# Side-chain requirements of a minibinder against a DUF4440 domain-containing protein

The target is a DUF4440 domain-containing protein from Pseudomonadota, with the sequence: MRPTERLALVLLALAPCAPGPLHAQAPAQAAAIDEAAEKAAIRTVIADMEKAWNRGDFRGYMEGFENPGVVFVSRGRFQRDWQGTLDHYIRDYGGSVERRGTLHFYDVQVEMLAPDAAQLISRFHLDRPDTPQYGINTRLMRKIDGRWVIALNHVSAVETPDPEDPVASHR

The starting design is a 73-residue minibinder: MSKRRILDFEEFLRLYLEAMRETSTSNITEDNYDEAEVRRAYKKYKKFLKKGSSSVDGLSYASLIAYLFFPFI

In silico complex, binder last:
């Protein structure tokens, strides 16, 4: 008694509203990242930071870092937060080109880890007449609200460049 | 060329640890610091001051020490 109700339920379950393959393709293609474009955007962050430092714009330099969440590490210690690092640069490096120095990032290598995360490793040279600095930055990049920033910065610095550093052969 | 009085080690130590605390989250004190680290820094400080430099004109000793030892790029 009610086999017609079971057939009606089966017919409703077989309704022709099944989504086509176009719905399945759109999410997969929309999820794909353009790795070359993301790496270029990350390299632009580093280039803009270098330019900002070299014009004495320490706030512009700091805009490359996650605010307030960035973690700075050097010489076995955690540095001050975003604001404390900015204040240190203004206080101790402001007012003199010789004191600030000329900053150069090079040998920049970027490896995508996820759509919104990358490893960036580069060399740096801080050209100061009194105490030049050389070394390597190891950085975790994050894409937050559509913008790439440095979430973690670990600096390894020396006063004499490693022999394999390109600046060692150019003096 | 600017020349300054060279701080003795105890004066340098106090300012070095103060600069470290101002630029990091470290709770380092005169009772628990790394003496080898500070002795190496003191040698560099003395060598720098003997050379003379106009780039630190007008800096306090505290800012000079922060400039020399805590660039953190």
């Amino acid at each position: 008694m009610r086999p017609t109700e079971r057939l009606a339920l089966v017919l409703l379950a077989l309704a022709p509203c099944a989504p086509g393959p176009l719905h399945a393709q759109a999410p997969a293609q929309a999820a794909a990242i353009d790795e070359a474009a993301e790496k270029a955007a990350i390299r632009t962050v580093i280039a803009d930071m270098e330019k900002a430092w070299n014009r004495g714009d320490f706030r512009g330099y700091m805009e490359g870092f996650e605010n307030p969440g960035v973690v700075f590490v050097s010489r076995g210690r955690f540095q001050r937060d975003w604001q404390g690092t900015l204040d240190h640069y203004i206080r101790d490096y402001g007012g003199s080109v010789e004191r600030r120095g000329t900053l150069h990032f090079y040998d920049v290598q970027v490896e995508m880890l996820a759509p919104d995360a990358a490893q960036l490793i580069s060399r740096f040279h801080l050209d100061r007449p009194d105490t030049p600095q050389y070394g390597i930055n190891t950085r975790l990049m994050r894409k937050i609200d559509g913008r790439w920033v440095i979430a973690l910065n670990h600096v390894s610095a020396v006063e004499t460049p490693d022999p394999e550093d390109p600046v060692a052969s150019h003096r | 060329m600017s020349k300054r009085r060279i701080l003795d080690f105890e004066e340098f130590l106090r300012l070095y640890l103060e600069a470290m605390r101002e630029t990091s989250t470290s709770n380092i004190t005169e009772d628990n610091y790394d003496e080898a680290e500070v002795r190496r820094a003191y040698k560099k400080y003395k060598k720098f001051l003997k050379k003379g430099s106009s780039s630190v004109d007008g800096l306090s000793y505290a800012s000079l020490i922060a400039y020399l030892f805590f660039p953190f790029i």

The binding site combines a hydrophobic pocket with charged surroundings. The binder's C-terminal Ile73 rests among target Trp53, Leu103, Phe105, Phe124 and Leu126, while its third helix lies against target Asp92, Tyr93, Arg99 and Arg128. Its first helix and the following loop run along the target loop spanning Arg75 to Arg80, and its second helix forms salt bridges to target Arg75, Arg77 and Glu159.

All structures and binding outcomes described here are predicted rather than measured. Each trial mutates the best design so far, termed the template, and is compared with it.

## 1. Ser63Gln

Consider Ser63Gln, which is predicted to leave binding about the same. In the binder's third helix, Ser63 hydrogen-bonds to target Asp92, whereas the longer glutamine finds no stable partner. The backbone of binder Pro71 gains a hydrogen bond to target Tyr93, which may offset the loss. The starting design remains the template.

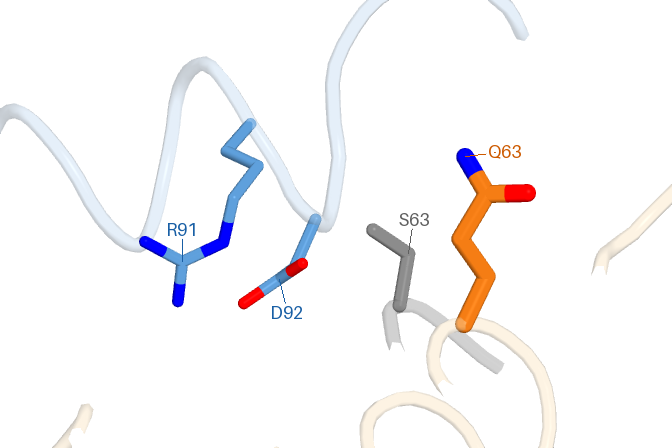
Ser63Gln beside target Arg91 and Asp92, with the old side chain in gray, the new one in orange and target residues in blue. Here and below, any dashes link polar atoms that lie close in one sampled model; the text follows the consensus of the predictions, so the two can differ.

## 2. Ala66Leu/Ile73Lys

The Ala66Leu/Ile73Lys variant is expected to bind more loosely than the template. Leu66, in the third helix, keeps contact with target Asp92 and adds His88. Lys73, however, gives up the terminal isoleucine's pocket contacts and lies against the target's Phe72 and Gln79. The cost of burying a charge plausibly keeps lysine out of the pocket, although neither mutation is tested alone.

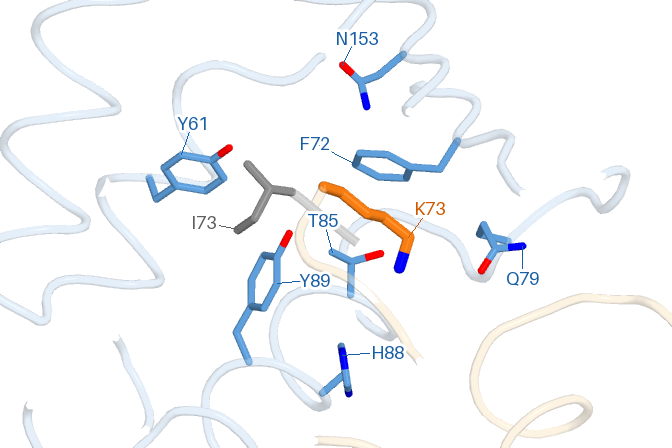
Ile73Lys with target Tyr61, Phe72, Gln79 and Tyr89.

## 3. Met20Asp

With Met20Asp in place, the modelled binder appears to match the template, which is retained. This first-helix position still touches target Arg77 and now forms salt bridges to both Arg75 and Arg77. Target Arg75 meanwhile loses its hydrogen bonds to binder Tyr16 and the Phe69 backbone, suggesting an exchange of interactions with no net gain.

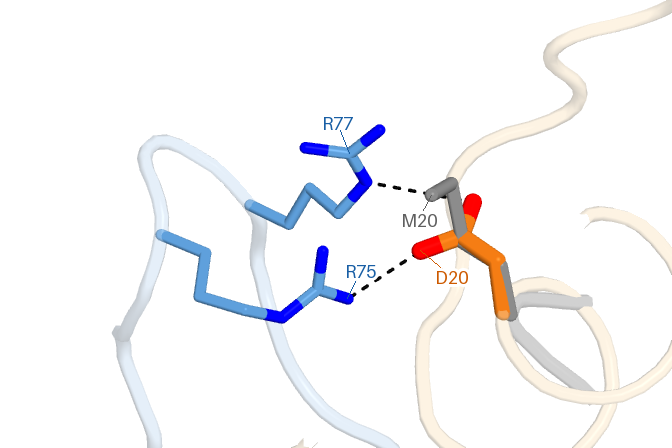
Met20Asp with target Arg75 and Arg77.

## 4. Tyr67Gln

Once Tyr67Gln is in the sequence, predicted affinity is lower. The tyrosine projects from the third helix against target Tyr93, Arg99 and Arg128. Glutamine still touches Tyr93 and makes new hydrogen bonds, including to Arg128, but no longer packs against either arginine. A broad aromatic ring probably suits these long, flat-ended side chains better than a flexible amide does.

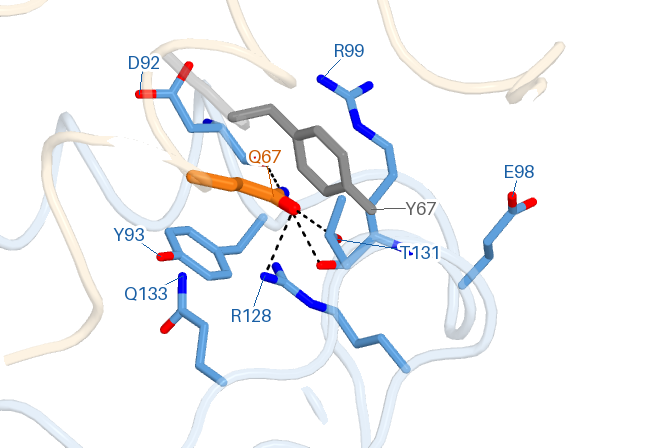
Tyr67Gln among target Asp92, Tyr93, Arg99, Arg128 and Gln133.

## 5. Ser24Thr

Consider Ser24Thr, which is predicted to improve binding. In the loop after the first helix, threonine preserves the backbone hydrogen bond to target Arg80 and adds packing against Arg77. Its extra methyl group may supply that contact while β-branching steadies the loop, apparently outweighing the loss of hydrogen bonds from binder Glu22 and Thr25. This variant becomes the template.

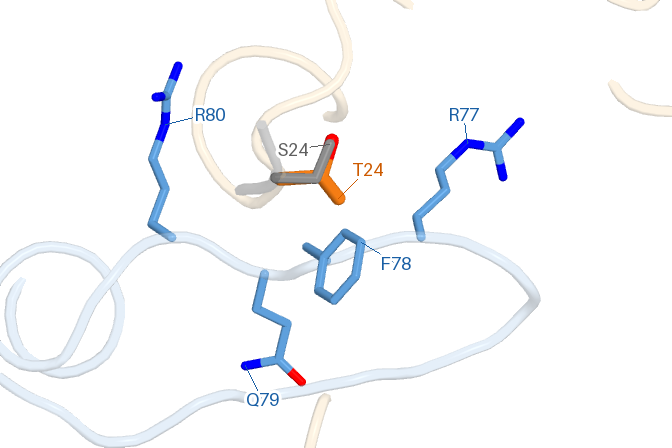
Ser24Thr beside target Arg77, Phe78, Gln79 and Arg80.

## 6. Thr23Trp/Lys44His

Thr23Trp/Lys44His is computed to be a looser binder than the template. At the end of the first helix, Trp23 retains the backbone pairing with target Arg80 and spreads across Asp87, His88 and Arg91. In the second helix, the shorter and largely neutral histidine loses the salt bridge to target Glu159. Either that loss or the bulk of tryptophan could be responsible.

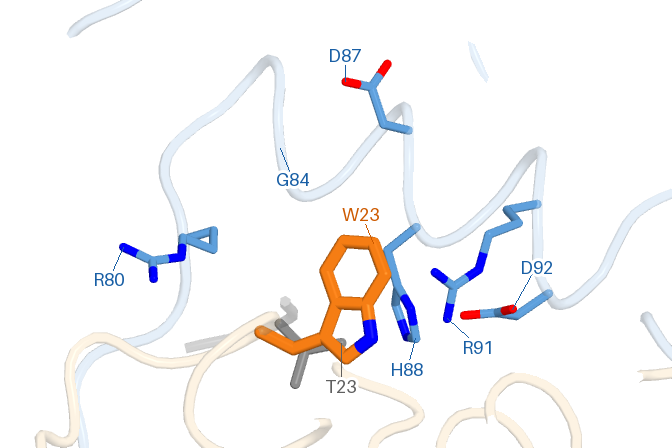
Thr23Trp with target Arg80, Asp87, His88 and Arg91.

## 7. Glu37Ala/Phe70Gln

With Glu37Ala/Phe70Gln in place, the binder is predicted to underperform the template. Alanine removes the salt bridge from the second helix to target Arg77. In the binder's C-terminal loop, Gln70 keeps the backbone hydrogen bond to target His88 and adds another to Tyr93. The missing charge is a plausible cause, but its effect cannot be separated from removal of the aromatic ring.

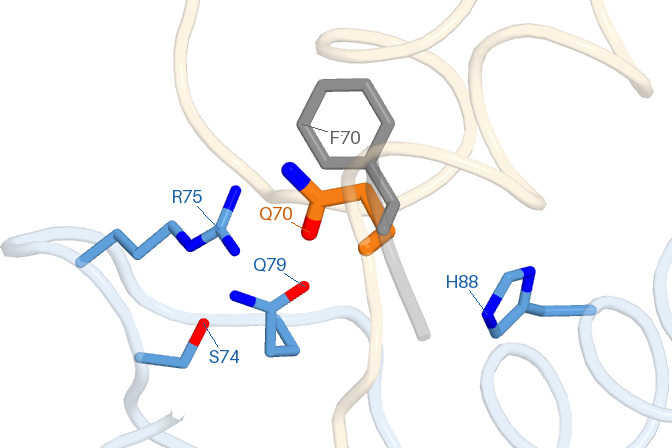
Phe70Gln near target Ser74, Arg75, Gln79 and His88.

## 8. Leu68Asp/Phe72Leu

Once Leu68Asp/Phe72Leu is introduced, computed affinity is far lower. Leu68, in the third helix, only grazes target Thr131, and aspartate makes no lasting contact. Binder residue 72 leaves target Ser74, Gln79 and Tyr89 for the pocket residues Trp53, Phe124 and Leu126, while binder Ser55, Tyr67 and Phe70 lose hydrogen bonds. The tail seems to rearrange, and the new charge may also unsettle the helix.

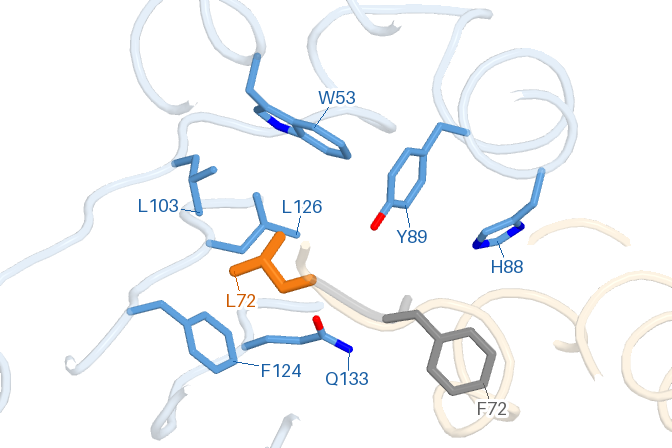
Phe72Leu with target Trp53, Tyr89, Phe124 and Leu126.

## 9. Ser53Asn

Consider Ser53Asn, which is expected to worsen binding. The position lies in the loop between the binder's second and third helices, where both serine and asparagine touch target Asp130 and hydrogen-bond to it. The contacts do not explain this outcome.

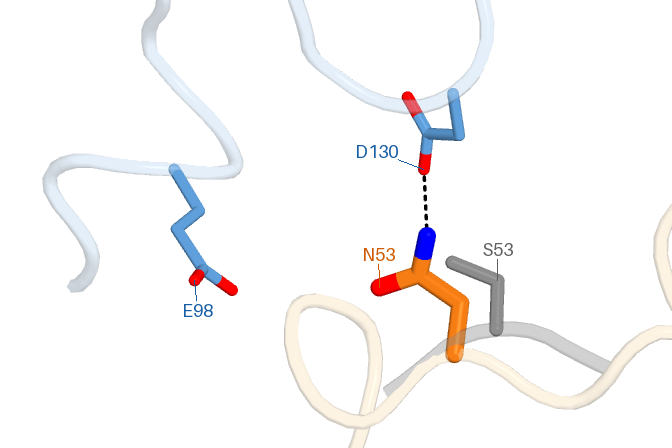
Ser53Asn near target Glu98 and Asp130.

## 10. Met20Glu

The Met20Glu variant is predicted to bind less tightly than the template. Like aspartate in trial 3, glutamate forms salt bridges to target Arg75 and Arg77, and the binder's Phe69 backbone again loses its bond to Arg75. Binder Tyr67 also stops packing against target Tyr93. The new ion pairs may not repay the cost of desolvation and of the displaced contacts.

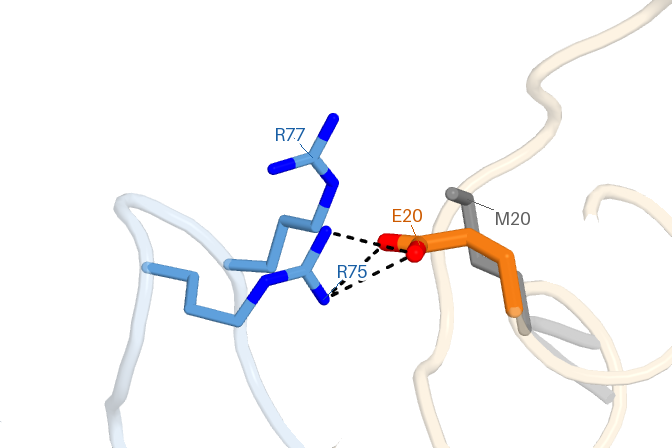
Met20Glu with target Arg75 and Arg77.

## 11. Glu37Trp

With Glu37Trp in place, the modelled binder appears to fall short of the template. The second helix loses its salt bridge to target Arg77, and the large indole merely brushes Arg75. Because this mutation is made alone, it supports the inference that a carboxylate serves better than bulk beside these arginines.

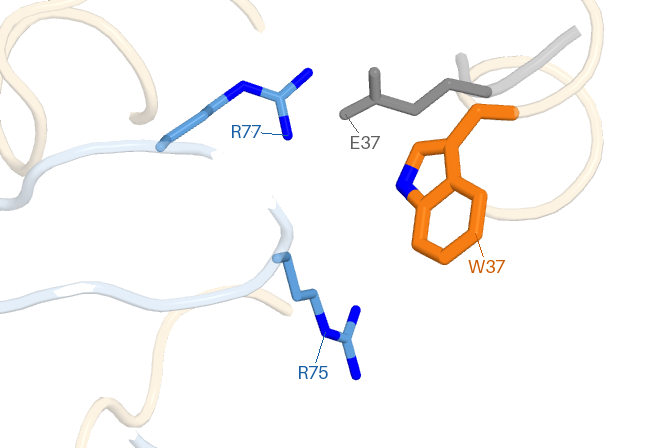
Glu37Trp near target Arg75 and Arg77.

## 12. Thr24Asp/Ser63Leu

Once Thr24Asp/Ser63Leu is in the sequence, predicted affinity falls sharply. The binder cannot be placed reliably on the target, so no new contacts can be assigned. The mutations replace the threonine that lies against target Arg77 and remove the hydroxyl that bonds to target Asp92. Trial 1 suggests that the latter bond is dispensable, but leucine could be disruptive where glutamine is not.

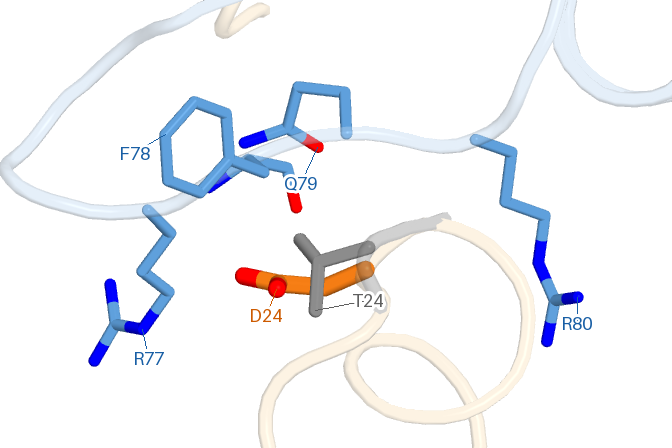
Thr24Asp with target Arg77, Phe78, Gln79 and Arg80.

## 13. Thr23Asp

Consider Thr23Asp, which is computed to weaken binding. Aspartate maintains the backbone pairing with target Arg80 and gains both a hydrogen bond to His88 and a salt bridge to Arg91. It also sits close to the like charge of target Asp92. That repulsion, together with lost packing between binder Tyr67 and target Tyr93, may outweigh the gains.

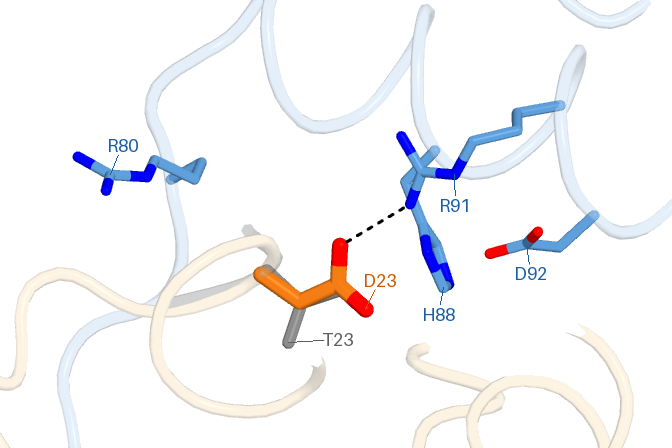
Thr23Asp among target Arg80, His88, Arg91 and Asp92.

## 14. Arg21Lys/Glu37Asp

Arg21Lys/Glu37Asp is expected to give a looser binder than the template, although both mutations conserve charge. Lys21, in the first helix, keeps the backbone hydrogen bond to target Arg80. Asp37 makes only marginal contact with target Arg75 and Arg77, and the salt bridge disappears. Aspartate is probably too short to reach, though a contribution from Lys21 cannot be excluded.

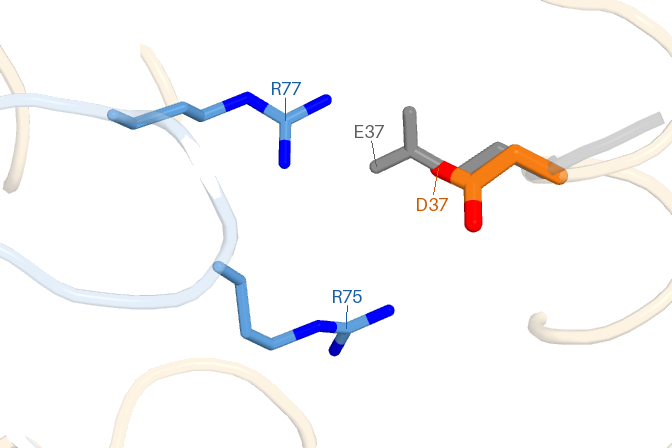
Glu37Asp near target Arg75 and Arg77.

## 15. Glu37Gln/Phe69Tyr

With Glu37Gln/Phe69Tyr in place, predicted binding is far weaker than that of the template. Glutamine has the reach of glutamate but no charge, so the salt bridge to target Arg77 becomes a hydrogen bond. At the end of the third helix, Tyr69 loses the backbone bond to target Arg75. Loosening the hold on both arginines at once may account for the size of the effect.

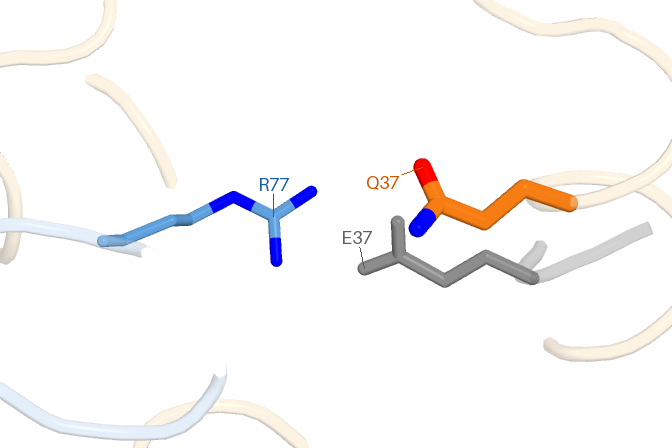
Glu37Gln beside target Arg77.

## 16. Ser26Trp/Ala66Gln

Once Ser26Trp/Ala66Gln is introduced, modelled affinity is lower. Trp26, in the binder's first loop, rests on target Arg77, which serine scarcely reaches, and Gln66 touches target His88 as well as Asp92. Elsewhere, binder Glu22, Ser55 and Tyr67 lose interactions with target Arg91, Arg99 and Tyr93, respectively. One or both larger side chains may shift the way the binder sits.

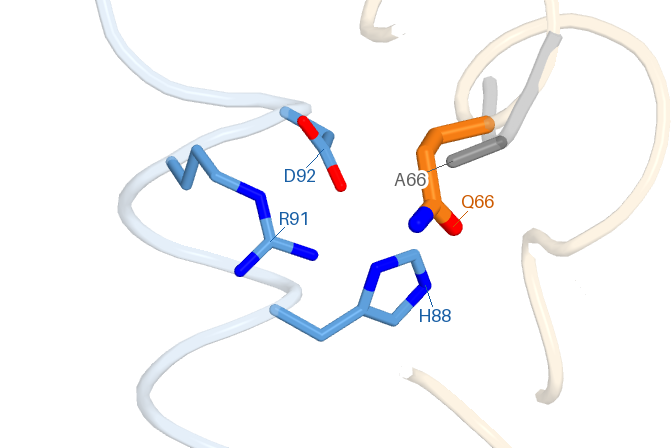
Ala66Gln with target His88, Arg91 and Asp92.

## 17. Met20Asp

Consider Met20Asp again, now on the Thr24 template, where it is predicted to worsen binding. The salt bridges to target Arg75 and Arg77 return, as does the loss of binder Phe69's backbone bond. Here binder Tyr67 and Phe72 also lose packing against target Tyr93 and Ser74, respectively. The contrast with trial 3 suggests a dependence on context, perhaps because binder residues 20 and 24 now share target Arg77.

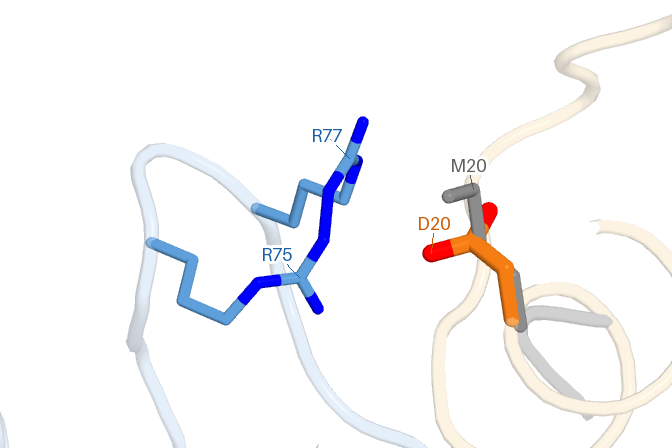
Met20Asp beside target Arg75 and Arg77.

## 18. Ser55Ala/Pro71Leu

The Ser55Ala/Pro71Leu variant is predicted to bind more tightly than the template. In the C-terminal loop, Leu71 exchanges proline's contact with target Gln133 for packing against Tyr89, Tyr93 and Leu126, and its backbone bonds to Tyr93. Ala55 gives up a hydrogen bond to target Asp130 but lies against Glu98, while its loop neighbours Ser54 and Asp57 gain bonds to target Glu98 and Arg99. Added hydrophobic burial is a plausible explanation, although neither mutation can be credited alone. Both are carried forward.

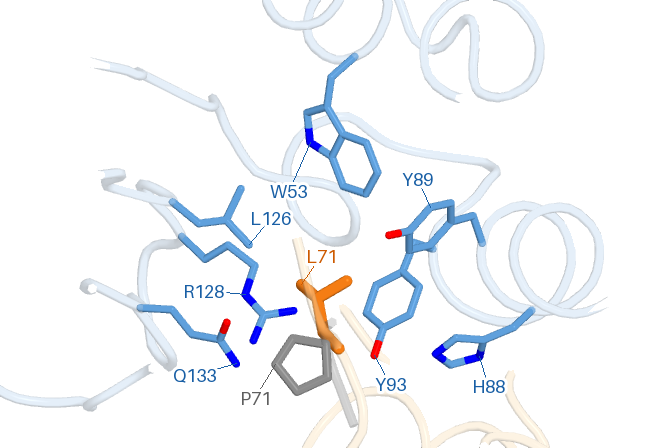
Pro71Leu among target Tyr89, Tyr93, Leu126 and Gln133.

## The resulting design and the requirements of the site

The best design carries Ser24Thr/Ser55Ala/Pro71Leu. It is predicted to bind far better than the starting design, and its interface is modelled with confidence.

Its sequence is: MSKRRILDFEEFLRLYLEAMRETTTSNITEDNYDEAEVRRAYKKYKKFLKKGSSAVDGLSYASLIAYLFFLFI

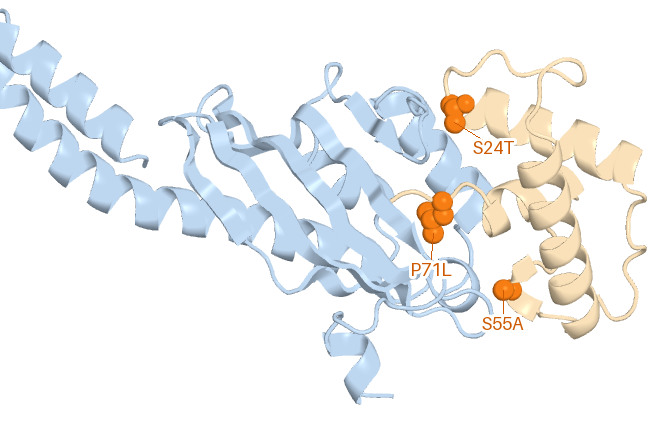
The whole final complex, with the target in pale blue, the binder in pale orange and the side chains that differ from the start as orange spheres.

The predictions favour a hydrophobic binder tail, with Ile73 in the pocket formed by target Trp53, Leu103, Phe105 and Phe124, Leu71 against target Tyr89 and Tyr93, and Phe72 beside target Ser74 and Gln79. In the third helix they favour an aromatic Tyr67 alongside a small Ala66 and nonpolar Leu68 and Phe69, while position 63 tolerates glutamine. Small residues at 53 and 55 suit the preceding loop. Except at positions 53, 63 and 67, these preferences rest on paired mutations.

Along the target's arginine-rich loop, the predictions favour backbone hydrogen bonds from binder residues 21 to 25, compact threonines at 23 and 24, and an uncharged Met20. Binder Glu37 appears to need both its charge and its length to engage target Arg77, and Lys44 is best retained opposite target Glu159.

The predictions disfavour charge at binder position 73, acidic residues at 20 and 23, and replacement of Glu37 or Tyr67. Added bulk at 23, 26 or 66 occurs only in variants predicted to bind more weakly. Overall, they favour nonpolar packing that preserves the existing anchors over new salt bridges that displace them.